# Tuning a minibinder against a Paenibacillus DUF2508 family protein

The target, a DUF2508 family protein from Paenibacillus: MKRLWHGAKKWGQWWNRKERERQEAIELDRLLLVQEIQKAHKEWVTAQLRFEYVMEKEQIDYAVFALEAAEKRFEMLLKQAKGMQITQAEVCAGRSMEGSS

The starting minibinder, 92 residues long: MSRAEEALEEFKEAIEAGASSFLELRDYIKDIVEALEDEEEAKEILEEIREAVKNLSPIDQLGVLVFFRSKAAIKRLKGKGGYYAALDEDDD

Modelled complex:
């Protein structure tokens, strides 16, 4: 009476749903990171345009500091994106390394 | 060939040798910016960098272009700061 395992199919469906939910969360995190990078880039471009025409000594000093800080933030975000890309590249690397140079 | 053009050639050679990430290319970009002489050269070099990185990932292209423009803008601003500092001394 216990030879049929509908529990194994339901467990496999549960596992497949949990794995899909995990992958969807990872993709959401990637999307949010890309949006943060785009936002940081837009803010940096806006700041650069504003400071490009600055001629006053104190404003120039502030502009240099602000651009250096934005550069560091941008670098941090790109490092996070590379970490996420490495994870995606690892998933795809088996196919790429076998078929391309 | 100008010093900036020499640094740009090393940047292009790194890409041809397989450098493909912004982090790998950062120091090459610093060298190009250090060699820049004026804004017109920076504008022309920027366009050559844009062409050189066209085949990199969009995130790496963005990183390279933003980093170059940021360093060039900072260099330009520091030059203006020195110019205004000299004028302030004259106005004493």
């Amino acid at each position: 009476m216990k030879r049929l395992w509908h529990g194994a199919k339901k467990w496999g469906q549960w596992w497949n749903r949990k794995e899909r939910e995990r992958q969807e969360a990872i993709e959401l995190d990637r999307l949010l990171l890309v949006q943060e990078i785009q936002k940081a880039h837009k803010e940096w471009v806006t700041a650069q345009l504003r400071f490009e025409y600055v001629m006053e000594k104190e404003q120039i000093d502030y502009a240099v500091f602000a651009l250096e800080a934005a550069e560091k933030r941008f670098e941090m975000l790109l490092k996070q994106a590379k970490g996420m890309q490495i994870t995606q590249a690892e998933v795809c690397a088996g196919r790429s390394m076998e078929g391309s140079s | 060939m100008s010093r900036a053009e020499e640094a740009l050639e090393e940047f292009k050679e790194a890409i041809e040798a397989g450098a493909s990430s912004f982090l790998e290319l950062r120091d090459y970009i610093k060298d190009i910016v250090e060699a820049l002489e004026d804004e017109e050269e920076a504008k022309e070099i920027l366009e050559e960098i844009r062409e050189a990185v066209k085949n990199l990932s969009p995130i790496d292209q963005l990183g390279v272009l933003v980093f170059f423009r940021s360093k060039a803008a900072i260099k330009r601003l520091k030059g203006k700061g020195g110019y205004y500092a000299a004028l302030d001394e004259d106005d004493d």

The site lay along the target's helices. The binder's fourth helix supplied most of the interface, running from target His41, Trp44 and Phe74 toward Val64 and Leu67, while binder Lys71 and Lys78 formed salt bridges with target Glu71 and Glu68. The binder's second helix covered target Glu75, Leu78 and Lys79, and its C-terminal loop reached target Glu52, Met55 and Ile60.

All structures here were predicted, and every change in binding was a computer model's assessment of them rather than a measurement.

## Step 1: R26Y and R76K

Together, R26Y and R76K were expected to leave affinity essentially unchanged. On the binder's second helix, Arg26 had formed a salt bridge with target Glu75, which tyrosine only grazed. On the fourth, Lys76 lost arginine's faint contact with target Glu52. Binder Phe67 now reached Glu75, so the bridge may have been dispensable or its loss offset. The starting design remained the current lead.

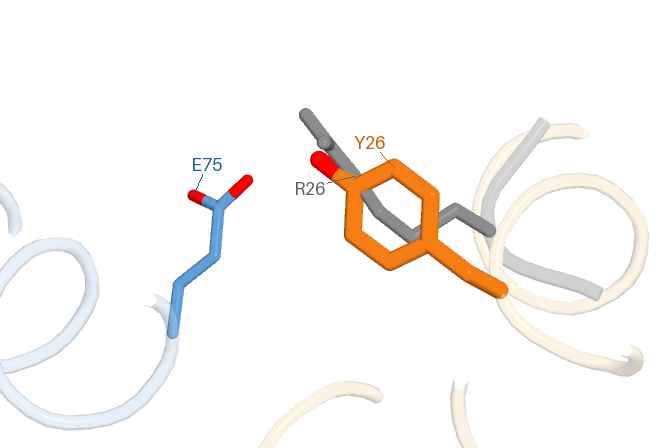
R26Y beside target Glu75, with the old side chain in gray, the new one in orange and the target in blue. The close-ups each come from a single predicted structure, whose polar contacts are dashed; the description keeps to bonds found in a majority of the models.

## Step 2: S70V and K80Y

S70V with K80Y was expected to reduce affinity. Binder Ser70, in the fourth helix, had hydrogen-bonded to target Trp44, and Lys80, in the binder's loop, to the backbone of target Glu52. Valine lacks a hydroxyl and tyrosine an ammonium group, so both bonds may have suffered, but the variant could not be placed reliably. Neither mutation was kept.

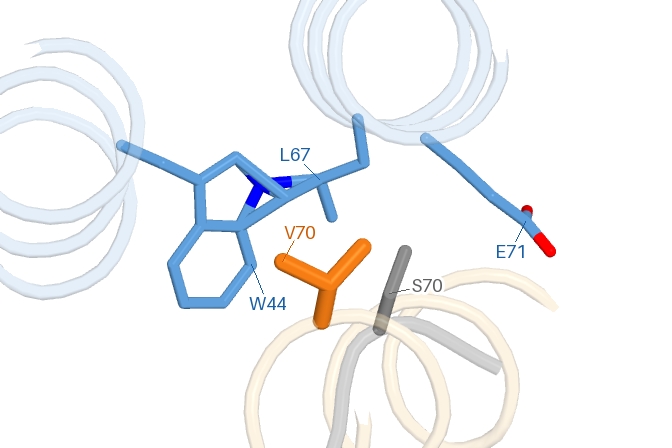
S70V among target Trp44, Leu67 and Glu71.

## Step 3: P58V and A73I

The model expected P58V and A73I to enhance affinity greatly. Both lay in the binder's fourth helix. Pro58 had lacked a stable partner, whereas valine met target Cys92. Binder Ala73 had touched only target Gln48, and isoleucine extended to Glu52 and Leu67 as well.

The binder shifted, with its Leu62 and Val66 leaving target Phe74. Added nonpolar contact plausibly outweighed such losses, although neither mutation could be credited alone. This variant became the current lead.

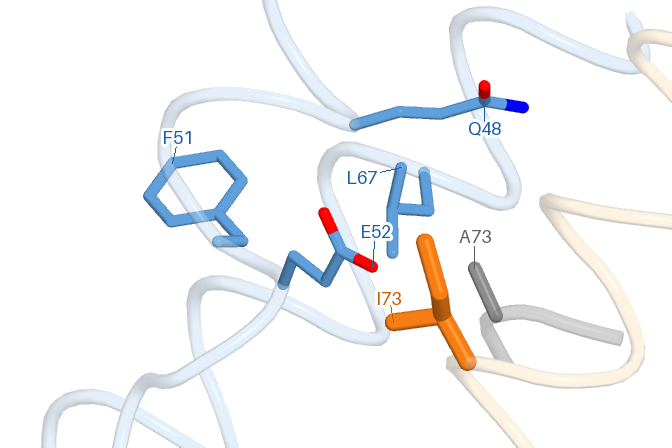
A73I with target Gln48, Phe51, Glu52 and Leu67.

## Step 4: R26N and Y83K

R26N and Y83K were expected to enhance affinity. Binder Arg26 had still bridged to target Glu75 but had also lain near the positive target Lys72. Asparagine gave up both attraction and repulsion, while binder loop position 83 had no lasting contact before or after.

The pose moved again, bringing binder Phe22, Ile59 and Asp60 against target Lys82, the aspartate through a salt bridge. The benefit may therefore have been indirect. Both mutations were carried forward.

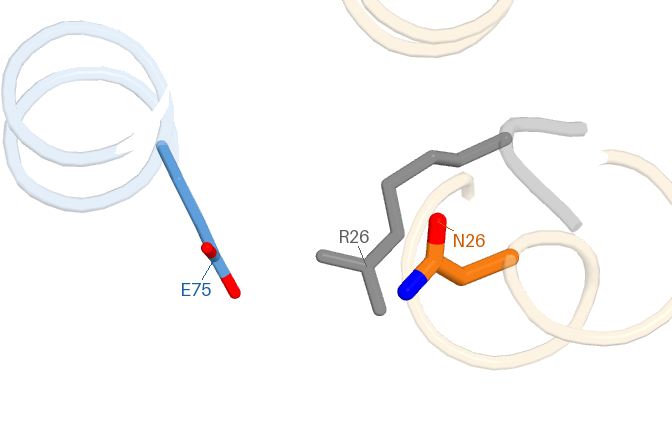
R26N next to target Glu75.

## Step 5: D60T and K80Y

A large reduction in affinity was expected from D60T with K80Y. Threonine removed the charge that binder Asp60 had offered target Lys82. Tyrosine replaced binder Lys80, which had bonded to the backbone of target Glu52 and Val54 and rested against Met55. No dependable pose emerged, so the loss of these polar anchors was only a likely explanation. The current lead stood.

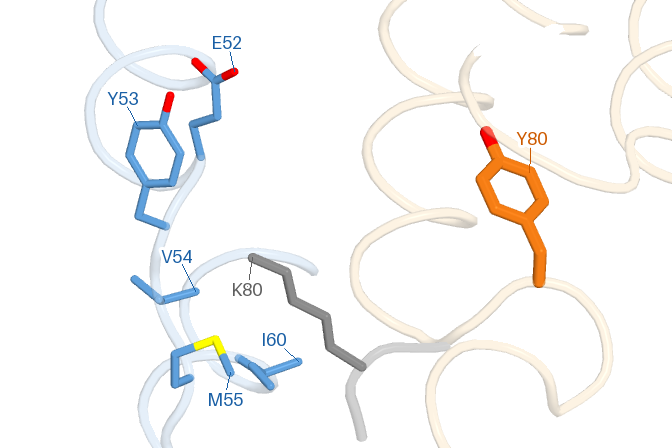
K80Y laid onto the earlier design's pose, with target Glu52, Tyr53, Val54, Met55 and Ile60.

## Step 6: K71Q and I74S

K71Q and I74S were expected to reduce affinity sharply and were discarded. In the binder's fourth helix, Lys71 had paired with target Glu71, and Ile74 had covered target Leu67 and Glu68. Neutral glutamine cannot form a salt bridge, and serine offers little nonpolar surface. Either could have mattered, but the modelled complex was too uncertain to tell.

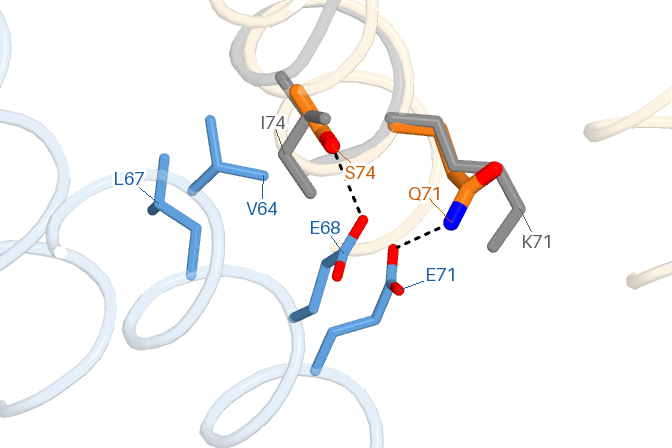
I74S and K71Q facing target Val64, Leu67, Glu68 and Glu71.

## Step 7: S70L and G81W

Combining S70L with G81W was expected to reduce affinity. Binder Leu70 contacted target Trp44, Leu67 and Glu71 but could not retain serine's hydrogen bond to Glu71. In the binder's loop, Trp81 lay against target Met55 and Ile60, where glycine had only brushed Ile60, and Lys80 lost its contact with Met55. The extra bulk apparently did not repay what it displaced, and the pair was dropped.

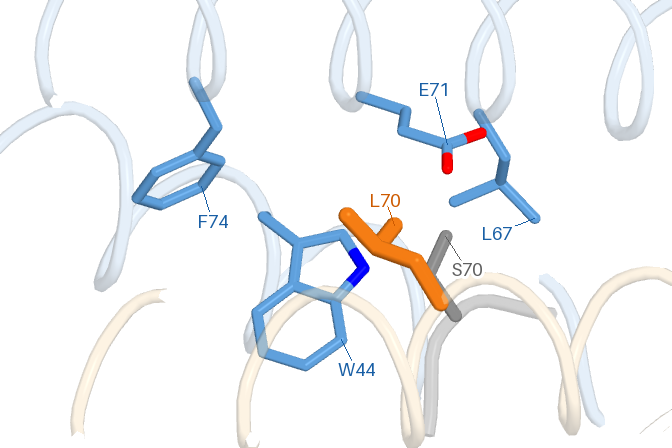
S70L amid target Trp44, Leu67, Glu71 and Phe74.

## Step 8: L77M

On its own, L77M was expected to reduce affinity severely. Leu77, late in the binder's fourth helix, had leaned on target Val64, whereas methionine reached Phe51 and Ile60. Binder Ser70 switched its hydrogen bond from target Glu71 to Trp44, and binder Lys80 left target Met55. The longer side chain may have fitted poorly where the helices met. The current lead was retained.

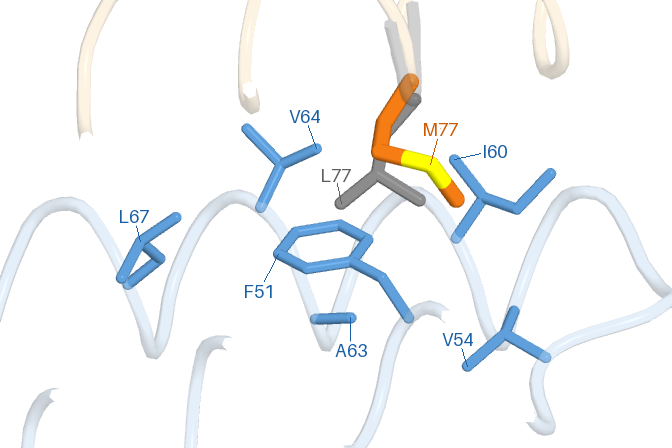
L77M surrounded by target Phe51, Val54, Ile60, Ala63, Val64 and Leu67.

## Step 9: L23V and G63A

Reduced affinity was expected for L23V with G63A. Binder Leu23 had reached target Lys79 from the second helix, and the shorter valine lost that contact. In the fourth helix, binder Gly63 had skimmed target Leu78, while alanine pressed on Phe74. The binder shifted and its Phe22, Ile59 and Asp60 all lost interactions with target Lys82, a possible cause of the decline. Neither mutation advanced.

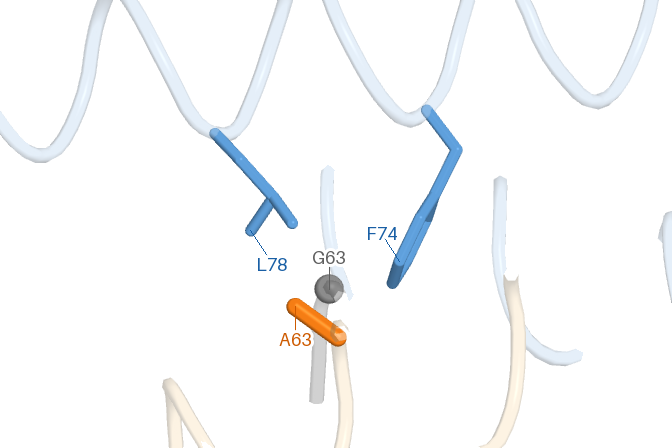
G63A near target Phe74 and Leu78.

## Step 10: S21Q and S70N

S21Q and S70N were expected to reduce affinity markedly. Binder loop position 21 stayed at the fringe of target Lys82. Binder Asn70 kept serine's hydrogen bond to target Glu71 and added bonds to Trp44 and the Leu67 backbone, but contacts with target Lys82 and Met55 disappeared elsewhere. Accommodating a larger central residue may have loosened the edges. The pair was set aside.

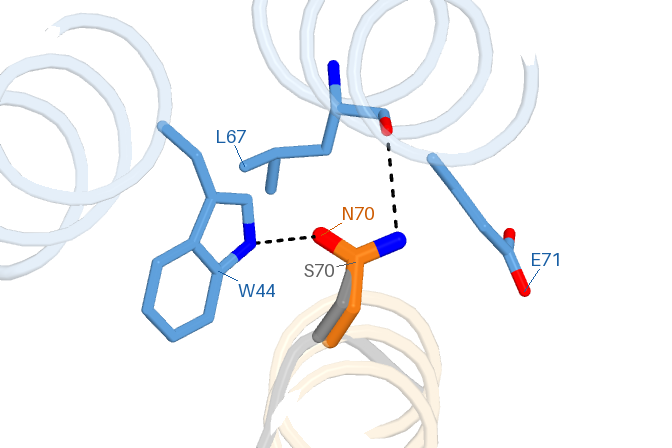
S70N with target Trp44, Leu67 and Glu71.

## Step 11: V58P and I73L

The model expected V58P with I73L to reduce affinity. Binder Val58 had contacted target Gln88 and Val91, and proline retained only Gln88. Binder Leu73 added target Leu67 to isoleucine's contact with Gln48, yet packing against target Lys82 and Met55 was lost elsewhere. Those losses may have dominated, and the current lead was unchanged.

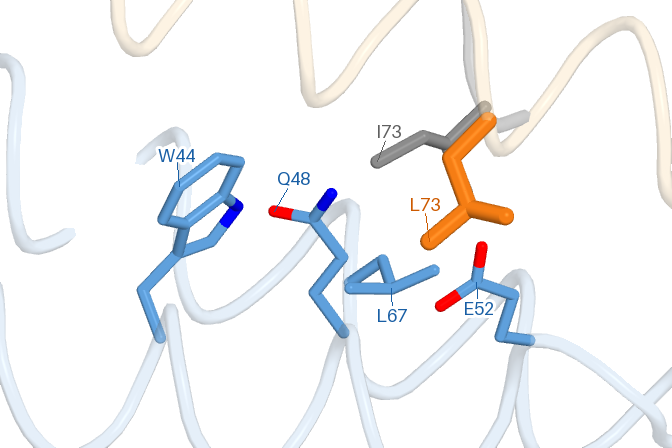
I73L alongside target Trp44, Gln48, Glu52 and Leu67.

## Step 12: D60Q and K80R

D60Q and K80R were expected to reduce affinity greatly and were not adopted. Glutamine could not preserve binder Asp60's salt bridge with target Lys82. Arginine kept binder Lys80's charge, but its broad, flat tip may have suited the backbone of target Glu52 and Val54 less well. Without a trustworthy pose, both explanations remained tentative.

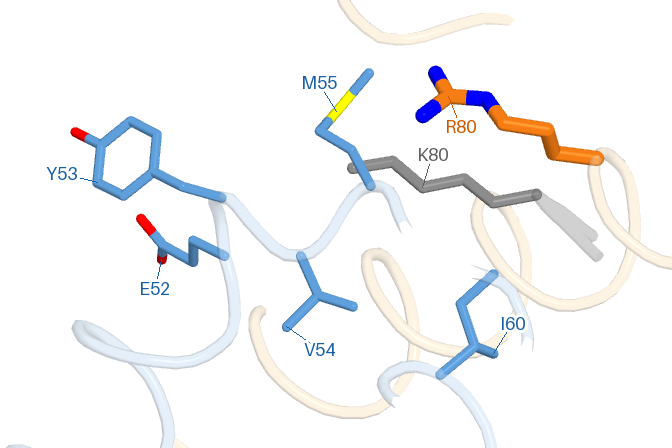
K80R by target Glu52, Tyr53, Val54, Met55 and Ile60.

## Step 13: K43A and V58P

K43A with V58P was expected to reduce affinity. Position 43, in the binder's third helix, had no steady partner on the target either way, and Pro58 this time kept valine's contacts with target Gln88 and Val91. Binder Ile59 slipped from target Lys82, and binder Ser70 lost packing against target Glu71. Contacts at the mutated positions did not explain the result, and both mutations were dropped.

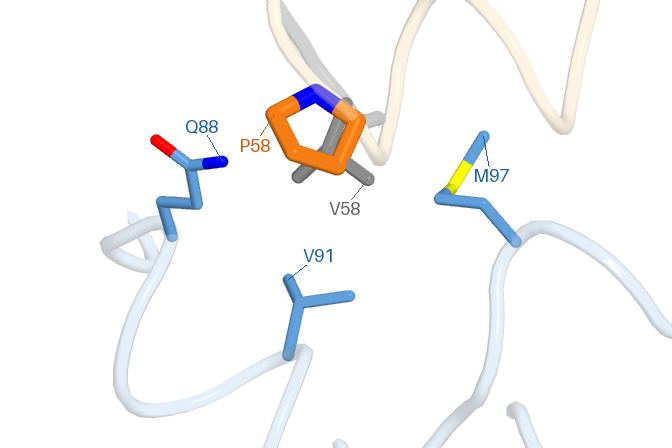
V58P with target Gln88, Val91 and Met97.

## Step 14: I74K

The single mutation I74K was expected to reduce affinity steeply. Like isoleucine, lysine lay against target Leu67 and Glu68, and it added a salt bridge to Glu71. However, binder Ser70 lost its hold on that same glutamate. Together with step 6, this suggested that position 74 needed nonpolar bulk more than a charge pair. Isoleucine stayed.

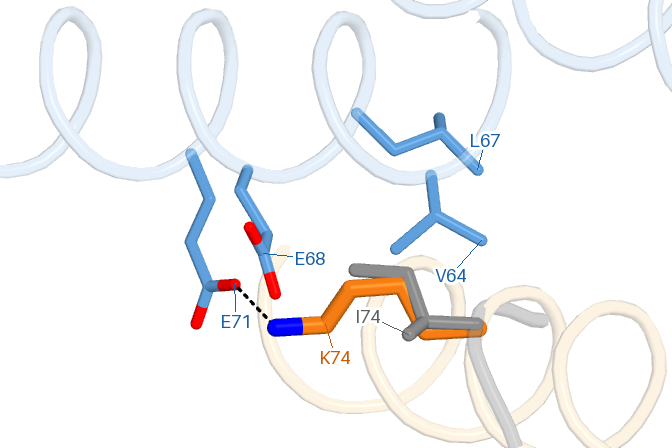
I74K opposite target Val64, Leu67, Glu68 and Glu71.

## Step 15: L23F and I59L

Enhanced affinity was expected from L23F and I59L. Binder Phe23 spread across target Leu78, Lys79 and Lys82, where leucine had met only Lys79. Binder Leu59 kept target Leu78 but exchanged Ala81 and Lys82 for the more hydrophobic Ile37 and Val91.

Binder Val58 also gained a backbone hydrogen bond to target Gln88, while binder Asp60 lost its salt bridge. Better nonpolar packing probably compensated, and the double mutant became the current lead.

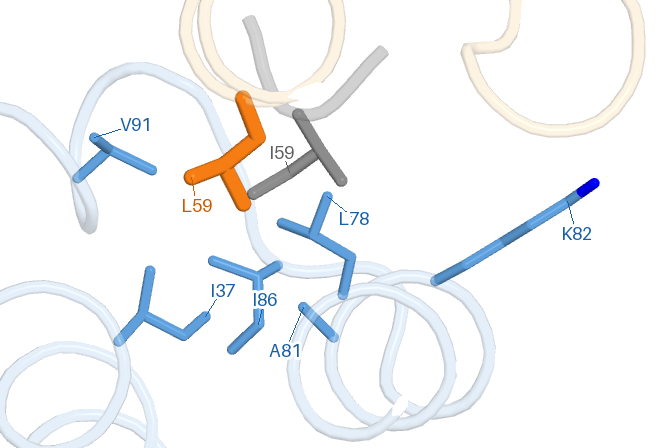
I59L among target Ile37, Leu78, Ala81, Lys82, Ile86 and Val91.

## Step 16: L62F and I73Y

L62F and I73Y were expected to reduce affinity substantially. In the binder's fourth helix, Phe62 kept target His41 but lost Phe74. Binder Tyr73 hydrogen-bonded to target Glu52 and the Gln48 backbone, where isoleucine had made only light contacts. Several gains from step 15 vanished, including binder Leu59's contact with target Ile37, suggesting that one or both rings disturbed the fit. Neither was kept.

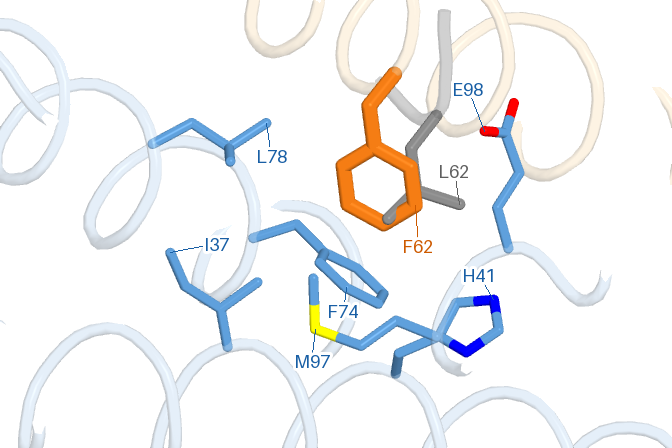
L62F with target Ile37, His41, Phe74, Leu78, Met97 and Glu98.

## Step 17: L59S

L59S alone was expected to reduce affinity drastically and was rejected. Binder Leu59 had nestled among target Ile37, Leu78 and Val91, and the serine variant had no reliable placement. A small polar side chain presumably left that hydrophobic patch unfilled.

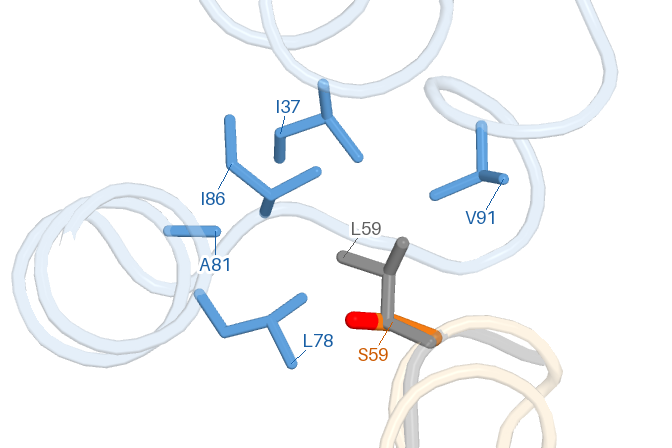
L59S laid onto the earlier design's pose, with target Ile37, Leu78, Ala81, Ile86 and Val91.

## Step 18: L77A

The model expected L77A to enhance affinity. Alanine touched target Phe51 in place of leucine's partner, Val64. Binder Ile73 also gained Phe51, and binder Ser70 gained target Leu67, although binder Lys71's salt bridge was among the losses. Given methionine's result in step 8, a small residue here probably let the helix settle more comfortably. The mutation was kept.

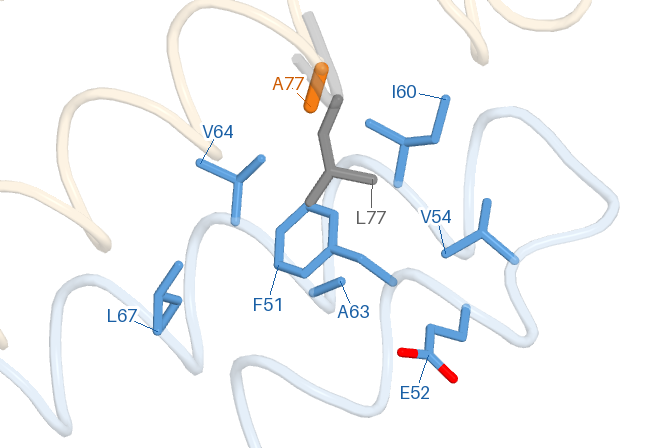
L77A amid target Phe51, Glu52, Val54, Ile60, Ala63, Val64 and Leu67.

## The resulting design

The best design carried L23F, R26N, P58V, I59L, A73I, L77A and Y83K, which together were expected to enhance affinity greatly over the start. Its interface was predicted with confidence.

Its sequence: MSRAEEALEEFKEAIEAGASSFFELNDYIKDIVEALEDEEEAKEILEEIREAVKNLSVLDQLGVLVFFRSKAIIKRAKGKGGKYAALDEDDD

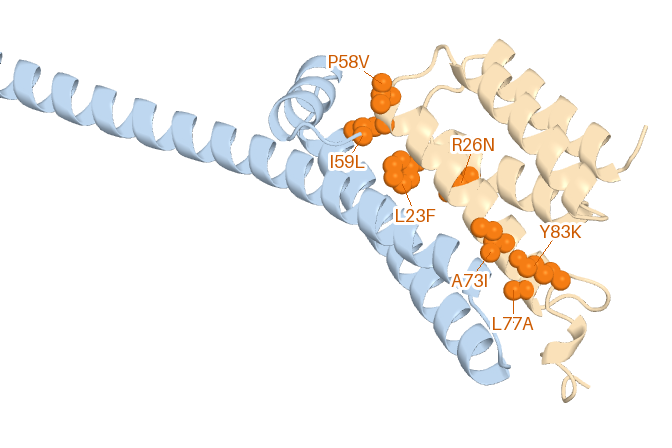
The whole final complex, with the target in pale blue, the binder in pale orange and side chains that differ from the start as orange spheres.

## What this target wants from a binder

The predictions favored a largely nonpolar face on the binder's fourth helix. Single mutations gave the clearest support for leucine at 59, facing target Ile37, Leu78 and Val91, isoleucine at 74, over target Val64 and Leu67, and a small alanine at 77, beside target Phe51. Paired mutations less directly supported binder Phe23, Val58 and Ile73.

In the middle, binder Leu62, Val66 and Arg69 covered target Phe74 and Trp44. The predictions favored a small hydrogen-bonding serine at binder position 70, although its replacements always came with another mutation. At the edge, binder Tyr84 and Leu87 met target Ile60, and binder Asp88 paired with target Lys57.

The predictions disfavored polar residues at binder positions 59 and 74, methionine at 77, and variants with proline at 58 or aromatic rings at both 62 and 73. Replacing binder Asp60 or Lys80 also accompanied losses, though neither held a steady contact in the final model. Overall, side chains sized to the surface fared better than those that simply added a hydrogen bond or salt bridge.